Antibody variants against a carrot H15 domain-containing protein

Our target is the H15 domain-containing protein from Daucus carota subsp. sativus: MVLMMNAQPSNYKEPSRPSYEEMICQAISSLNNKNGSSSTAIAKFIQKHYGRLPNNSRKKLLGRLKKLVASNKLVRVKNSFKLPP

We start from this antibody Fv, numbered sequentially along each chain: VH: QVQLQQSGPRLVRPSQTLSLTCAISGDSISSDDRMFSWIRQSPSRGLEWLGRTFPLSPEDNEYAVSVKSRITVNPDTSRNQFTLQLNSVTPEDTALYYCARTHFAGGGGILDYWGQGTLVTVSS VL: QSALTQPASVSGSPGQSITISCTGTSSDIGRYDFVTWYQQHPDKAPKVLLYYVSRRPSGVSSRFSGSKSGNTASLTISGLQAEDQADYHCSSEASDASWVFGGGTKLTVL

The predicted pose of the binder on its target:
């Protein structure tokens, strides 16, 4: 019999992480570009601040941005994205 | 309680393929906030990250440059497990191999649950 | 090759404080705050002690603290206890999205 040893303490609780919407909004807010932030700038901010994330290809990020615009949680100006006023 | 249980052979001949399996209980491999990695440990190189799988998009898997030409990590969502294949092994691949879960906590990920380790010897 | 440099060994007496250094480059420790420290007892897998330089997961003693200056991260263990005798590893994400580890430090409690 092989004894499986989880090294974490018995009361370990994994830290919560923000949703992708929260990460996107934080990126736009922190970049603070008056003309909005491009998907490339948002992607770079997310990688720098949160590291390598699952389900975060550039195609998927753009899809999330478009959904947030469609639900009025972001405003699109040409190829850039802003928080609503 | 999350547990990672490793299985696979402990002796592999040079030029053959090293294959290991990591079965996950207490968590789902299909979670969108997880990656899963293989790490190995040896006295000469310490801990060495080998690669990771994004189980819902395995085409995006990432591998360390040192093994990229020889490594594949395959998720199997139906069995809640993932595998390591390392081709064309040499004695320098002798190491203690671990699987681990990556949890994202705003700091590049944490390897917060590890398997028990499998000491693999590459020898004729 | 390990990009992060740790001392091979350190020692301390019960009750003392010790510090373990982890030196990287501007492409990893100097670029990000993605420093993680792992504790590894003999014949066991590593466990997370600190992440994001200085954050402690639930269940990790406040005797473990972390800091970073420039390209060097530090783990400090205060009130040293016999069970702290273990190997300690630092890691960081690098700019190419790889993970890099230090060579490990063996802590002996005398």
């Amino acid at each position: 019999m092989v004894l499986m040893m989880n090294a974490q303490p018995s009361n370990y609780k994994e830290p919560s992480r923000p949703s992708y919407e929260e990460m996107i909004c934080q990126a736009i807010s922190s970049l603070n570009n008056k003309n909005g932030s491009s998907s490339t700038a948002i992607a770079k901010f997310i990688q720098k601040h949160y590291g390598r994330l699952p389900n975060n290809s550039r195609k998927k990020l753009l899809g999330r941005l478009k959904k947030l615009v469609a639900s009025n949680k972001l405003v699109r100006v040409k190829n850039s994205f802003k928080l609503p006023p | 309680q999350v547990q990672l249980q490793q299985s696979g052979p402990r002796l592999v001949r040079p030029s053959q393929t090293l294959s290991l399996t990591c079965a996950i209980s207490g968590d789902s491999i299909s979670s969108d906030d997880r990656m899963f990695s293989w790490i190995r440990q040896s006295p000469s190189r310490g801990l060495e990250w080998l690669g990771r799988t994004f189980p819902l998009s395995p085409e995006d898997n990432e591998y360390a440059v040192s093994v990229k030409s020889r490594i594949t990590v395959n998720p199997d969502t139906s069995r809640n497990q993932f595998t390591l294949q390392l081709n064309s092994v040499t004695p320098e691949d002798t190491a203690l191999y671990y699987c681990a879960r990556t949890h994202f906590a705003g700091g590049g990920g944490i390897l917060d649950y590890w398997g028990q380790g499998t000491l693999v010897t590459v020898s004729s | 090759q390990s990009a992060l440099t740790q001392p091979a060994s350190v020692s301390g007496s019960p009750g003392q404080s010790i510090t373990i250094s982890c030196t990287g480059t501007s492409s990893d420790i100097g670029r990000y705050d993605f420093v993680t420290w792992y504790q590894q007892h003999p014949d066991k897998a590593p466990k997370v002690l600190l992440y994001y330089v200085s954050r402690r997961p639930s269940g990790v003693s406040s005797r473990f603290s972390g800091s970073k200056s420039g390209n060097t991260a530090s783990l400090t263990i205060s009130g040293l206890q016999a069970e702290d005798q273990a190997d300690y590893h630092c890691s960081s994400e690098a700019s190419d999205a790889s993970w890099v580890f230090g060579g490990g430090t063996k802590l002996t409690v005398l």

Every structure and binding effect here is predicted by computation rather than measured.

The first design is H:S57Y, where H: marks the heavy chain, L: the light chain, and target residues take no prefix. Its engagement with the target likely fades compared with the start, our current lead. This CDR-H2 serine only grazes N55, and tyrosine gives no reliable pose, perhaps because the ring lacks room.

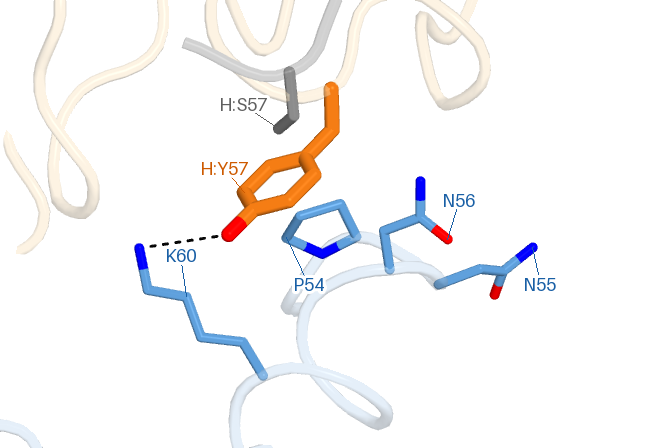
H:S57Y near P54, N55, N56 and K60, with the old side chain gray, the new one orange and target residues blue. Throughout, dashed lines are the polar contacts of just the one model drawn; the discussion ignores those that don't recur across predictions.

Next, the H:R101N form is predicted to perform far worse than the current lead. This CDR-H3 arginine makes a salt bridge with E14. A short, neutral asparagine cannot replace that charge pairing, and the complex is no longer modelled with confidence.

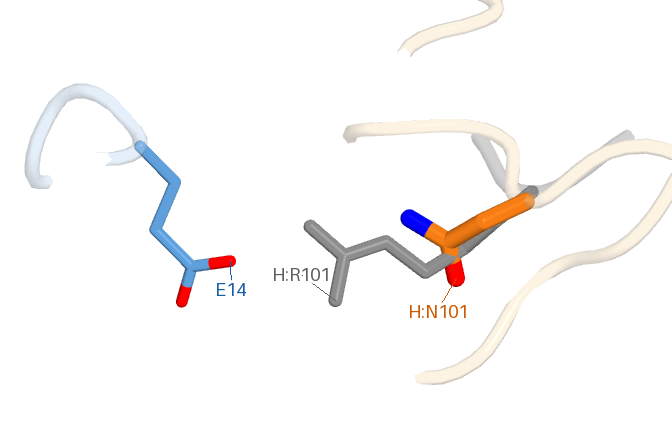
H:R101N beside E14, laid onto the earlier pose.

Relative to the current lead, H:D32N with H:F104Y is expected to bind about the same. In CDR-H1, H:N32 loses the aspartate's faint contacts. In CDR-H3, phenylalanine rests against R52, L53 and P54, whereas tyrosine only brushes E14. The contacts don't explain why this costs so little.

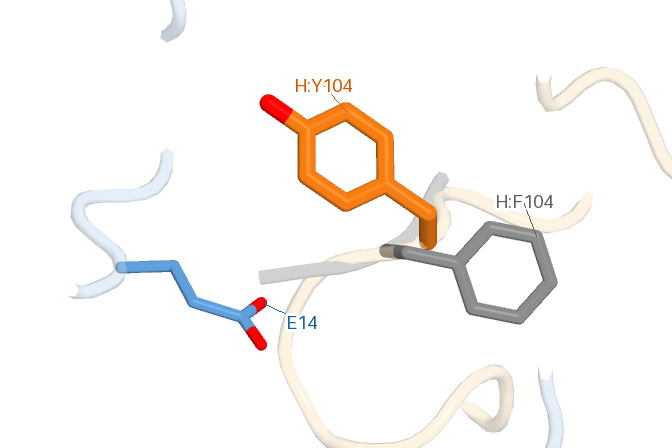
H:F104Y near E14, with the old binder laid onto the new pose.

Following H:R52W, H:G108Y and L:E93D, predicted affinity drops sharply, and no dependable pose emerges. Tryptophan removes a positive charge near the target's R52, which might help. But tyrosine may distort the glycine's backbone hydrogen bond with Y50, and the shorter aspartate may miss glutamate's bond to the R52 backbone. We can't separate these effects.

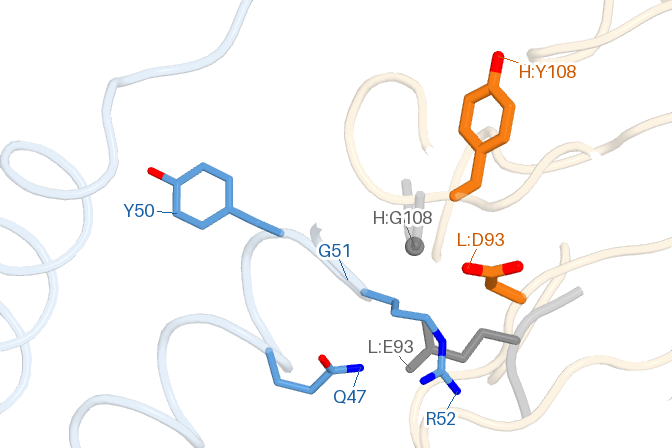
L:E93D and H:G108Y with Q47, Y50, G51 and R52.

The complex bearing H:R101Y is likely looser than with the current lead, and its pose is uncertain. Tyrosine costs less than asparagine does here, but neither can form the salt bridge with E14, suggesting that the positive charge matters.

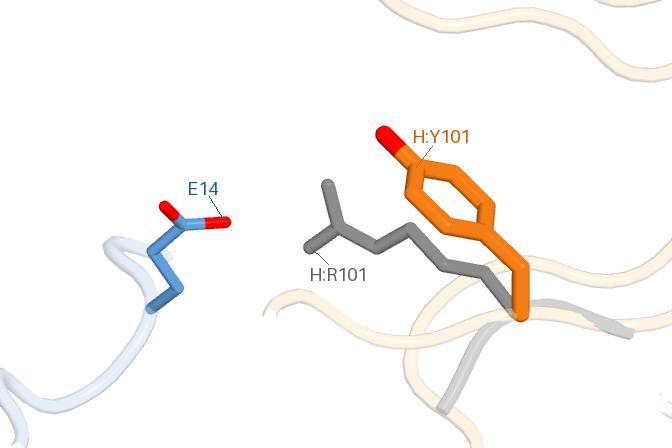
H:R101Y beside E14, laid onto the earlier pose.

With H:D32E, engagement likely remains steady. The longer acid still only skims P54 and N55. Its neighbor H:D33 gains a salt bridge with R17, without evident benefit.

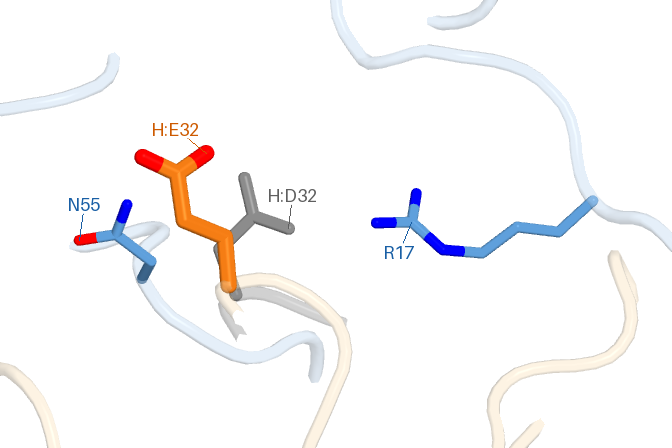
H:D32E with R17 and N55.

The form carrying H:R34Y and H:M35D, both in CDR-H1, is expected to perform on a par with the current lead. Tyrosine replaces arginine's salt bridge to E14 with a hydrogen bond, while H:D35 stays peripheral. Nearby changes may cancel out: H:D33 pairs with R17, for instance, while H:I110 loses its packing against P15.

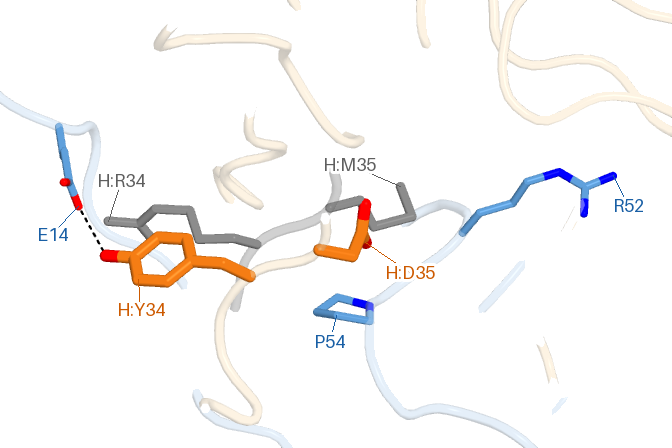
H:R34Y and H:M35D with E14, R52 and P54.

H:H103I is predicted to bind much like the current lead. Histidine lies against E14 and hydrogen-bonds to the P15 backbone. Isoleucine gives up that bond but touches both residues, so nonpolar packing may compensate, even as H:I110 loses its hold on P15.

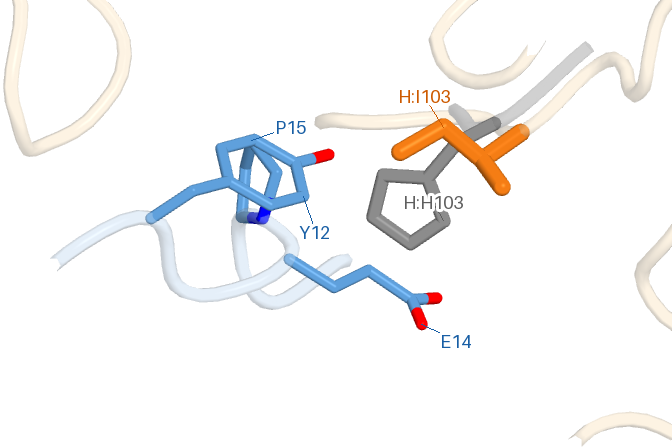
H:H103I with Y12, E14 and P15.

After H:G106D and H:G107R, computed affinity falls steeply. These CDR-H3 glycines sit lightly against the H49 and Y50 region, and the variant cannot be placed reliably. Glycine allows backbone turns that other residues resist, so replacing both may disturb the loop.

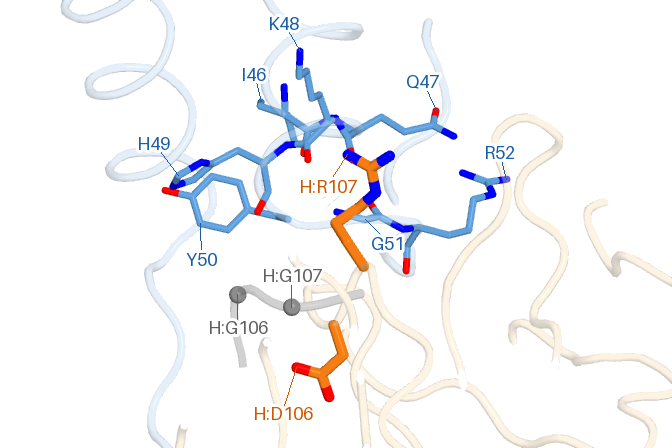
H:G106D and H:G107R laid onto the earlier pose, beside I46 through R52.

With H:R34D, H:H103V and L:A97T, the complex is likely far looser, with no trustworthy pose. The heavy-chain mutations remove the side chains that bond to E14 and the P15 backbone, while threonine adds bulk where alanine just reaches R52. Any of these could contribute.

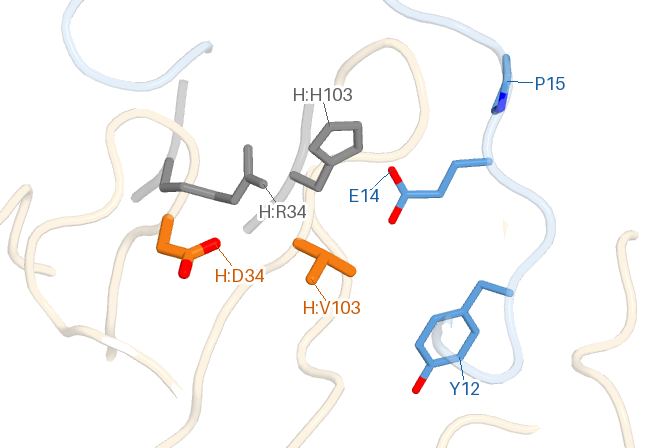
H:H103V and H:R34D with Y12, E14 and P15.

The H:R34K variant's engagement likely holds steady. Lysine keeps both the positive charge and the salt bridge with E14, as we might expect of a conservative swap.

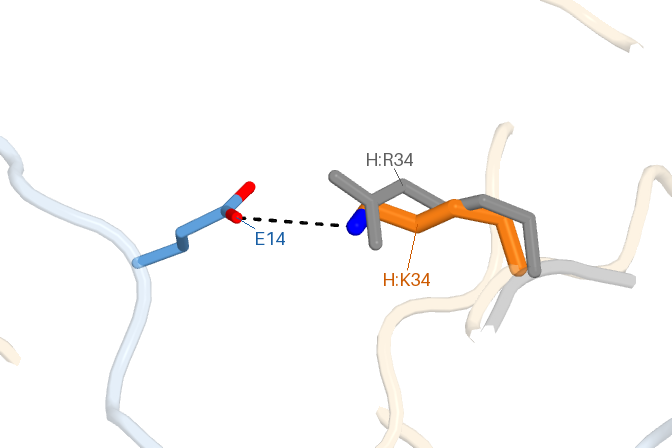
H:R34K beside E14.

The H:G106R form is predicted to match the current lead. Glycine's glancing contact with H49 and Y50 gives way to an equally light one with S16. So this particular glycine appears replaceable, at least by arginine.

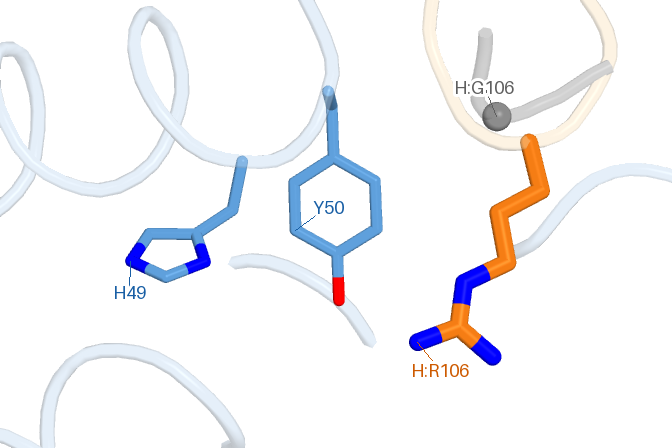
H:G106R with H49 and Y50.

Now take H:D32N, L:D33N and L:E93A together. This design is predicted to bind better, and it replaces the start as the current lead. The pose shifts: H:N32 settles against P54, L:N33 in CDR-L1 just reaches Q26, and L:A93 in CDR-L3 brushes H49, giving up glutamate's contacts with G51 and R52. H:R52 gains a hydrogen bond to the K48 backbone and H:D60 bonds to Q47, while H:E62 loses its salt bridge with R52. Removing these acids may permit a better overall fit, but no single mutation can take the credit.

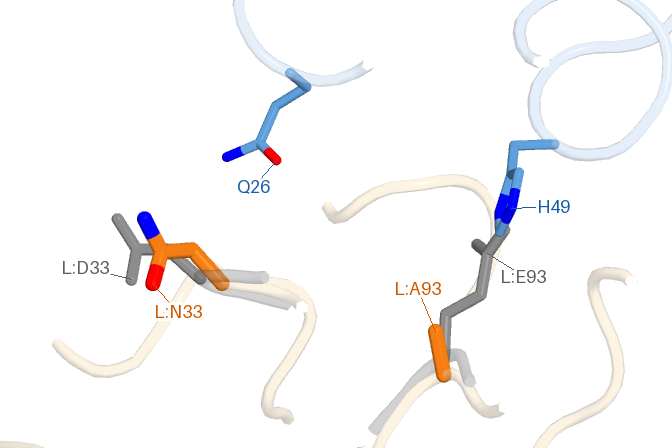
L:E93A and L:D33N with Q26 and H49, the old binder laid onto the new pose.

When we add H:N32Y, H:D60K and H:G107L to that lead, predicted affinity decreases greatly. The pose moves again, with tyrosine meeting R52 instead of P54 and leucine leaning on H49. Lysine loses the aspartate's hydrogen bond to Q47 and its salt bridge with R52. That charge reversal is a plausible cause, though it isn't tested alone.

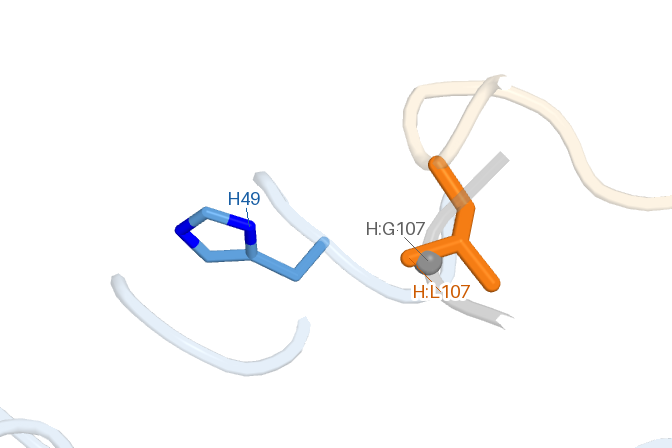
H:G107L beside H49, with the old binder laid onto the new pose.

The complex bearing H:N32D, H:R34D and H:I110V is likely much looser than with the current lead. These mutations put a charge where asparagine meets P54, reverse a charge facing E14, and trim a side chain near P15. Without a credible pose, the cause stays open.

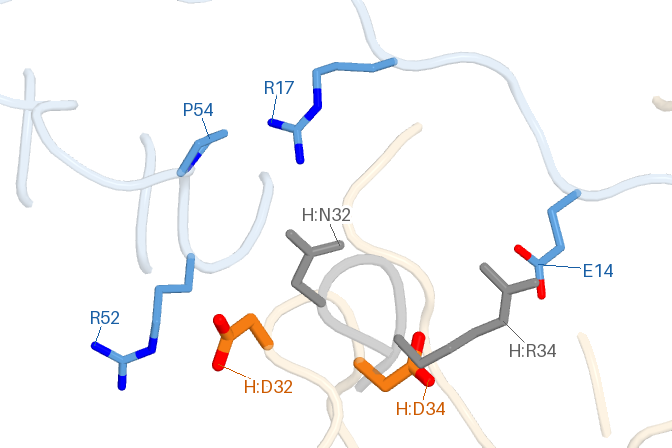
H:N32D and H:R34D with E14, R17, R52 and P54.

With L:F34Y, engagement likely weakens. This CDR-L1 phenylalanine nestles against Q26, F45 and H49. Tyrosine trades Q26 for packing and a hydrogen bond with Y50, and its neighbors gain hydrogen bonds too. The contacts don't explain the decline, though burying a hydroxyl may cost more than it returns.

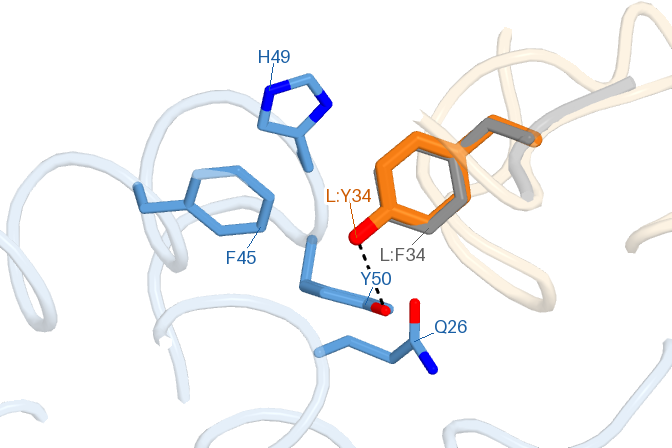
L:F34Y among Q26, F45, H49 and Y50.

H:R34D on its own is predicted to perform better than the current lead, and we carry it forward. Locally that is surprising, because a salt bridge with E14 becomes a meeting of like charges. The gain may lie in CDR-H3, where H:F104 now packs against H49, H:A105 against R17 and H:I110 against P15, although CDR-H2 loses contacts with Q47, K48 and G51. The same mutation fares far worse alongside H:N32D and H:I110V, which implicates one or both of those companions.

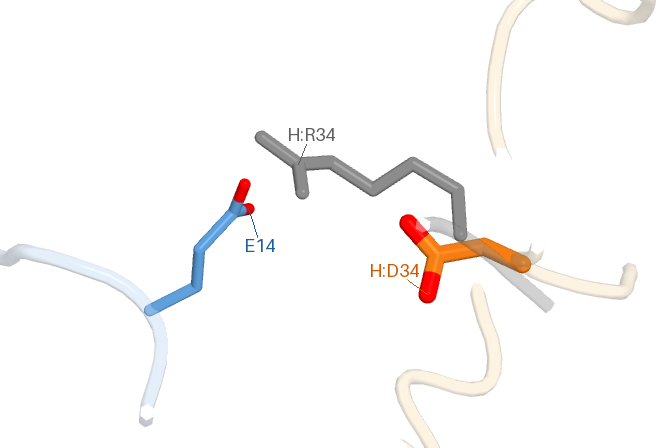
H:R34D beside E14.

Relative to that lead, H:M35A with H:F104Y is expected to bind better, and both are kept. Neither methionine nor alanine holds a steady target contact, and tyrosine covers H49, Y50 and G51 just as phenylalanine does. The new packing is elsewhere, H:D33 against R52 and L:K47 against A7, so the benefit may be indirect, and we can't assign it to either mutation.

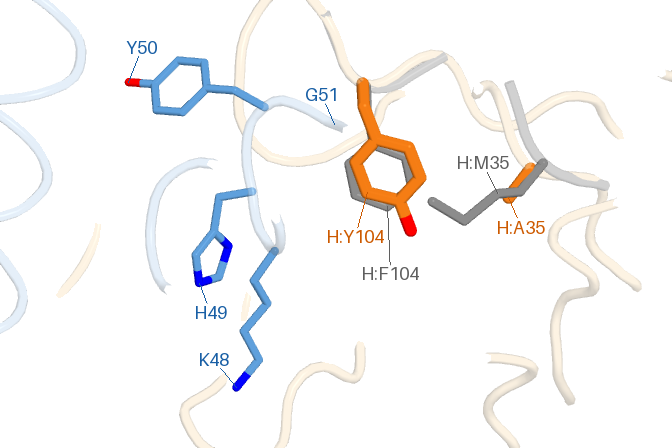
H:F104Y and H:M35A with K48, H49, Y50 and G51.

That design is the best of the series, with a confidently modelled interface and far better predicted binding than the start. It carries H:D32N, H:R34D, H:M35A, H:F104Y, L:D33N and L:E93A: VH: QVQLQQSGPRLVRPSQTLSLTCAISGDSISSNDDAFSWIRQSPSRGLEWLGRTFPLSPEDNEYAVSVKSRITVNPDTSRNQFTLQLNSVTPEDTALYYCARTHYAGGGGILDYWGQGTLVTVSS VL: QSALTQPASVSGSPGQSITISCTGTSSDIGRYNFVTWYQQHPDKAPKVLLYYVSRRPSGVSSRFSGSKSGNTASLTISGLQAEDQADYHCSSAASDASWVFGGGTKLTVL

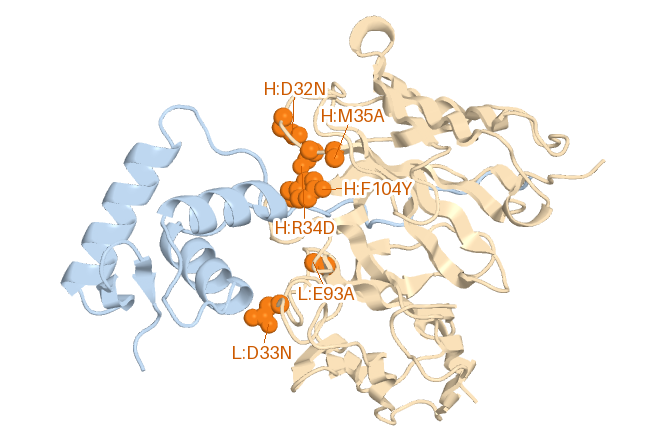
The whole complex, with the target pale blue, the binder pale orange and side chains that differ from the start as orange spheres.

So what does this target want? Along its loop from Y12 to R17, the predictions favor a positive charge at H:R101 to pair with E14, and packing around P15, where H:H103 also tolerates isoleucine. H:D112, H:Y113 and L:P57 surround Y12, though no design varies them. Around the helical patch of Q26, F45, H49 and Y50, the predictions favor aromatic rings at H:Y104 and L:F34, with phenylalanine preferred over tyrosine at the latter, while H:G108 adds a backbone hydrogen bond to H49. They also favor neutral H:N32, L:N33 and L:A93 as a group and, in that setting, H:D34, followed by H:A35 paired with H:Y104.

The predictions argue against removing the charge at H:R101 or putting a bulky ring at H:S57. More tentatively, since these mutations come in combinations, they discourage enlarging H:G107 or H:G108 and reversing the charge at H:D60.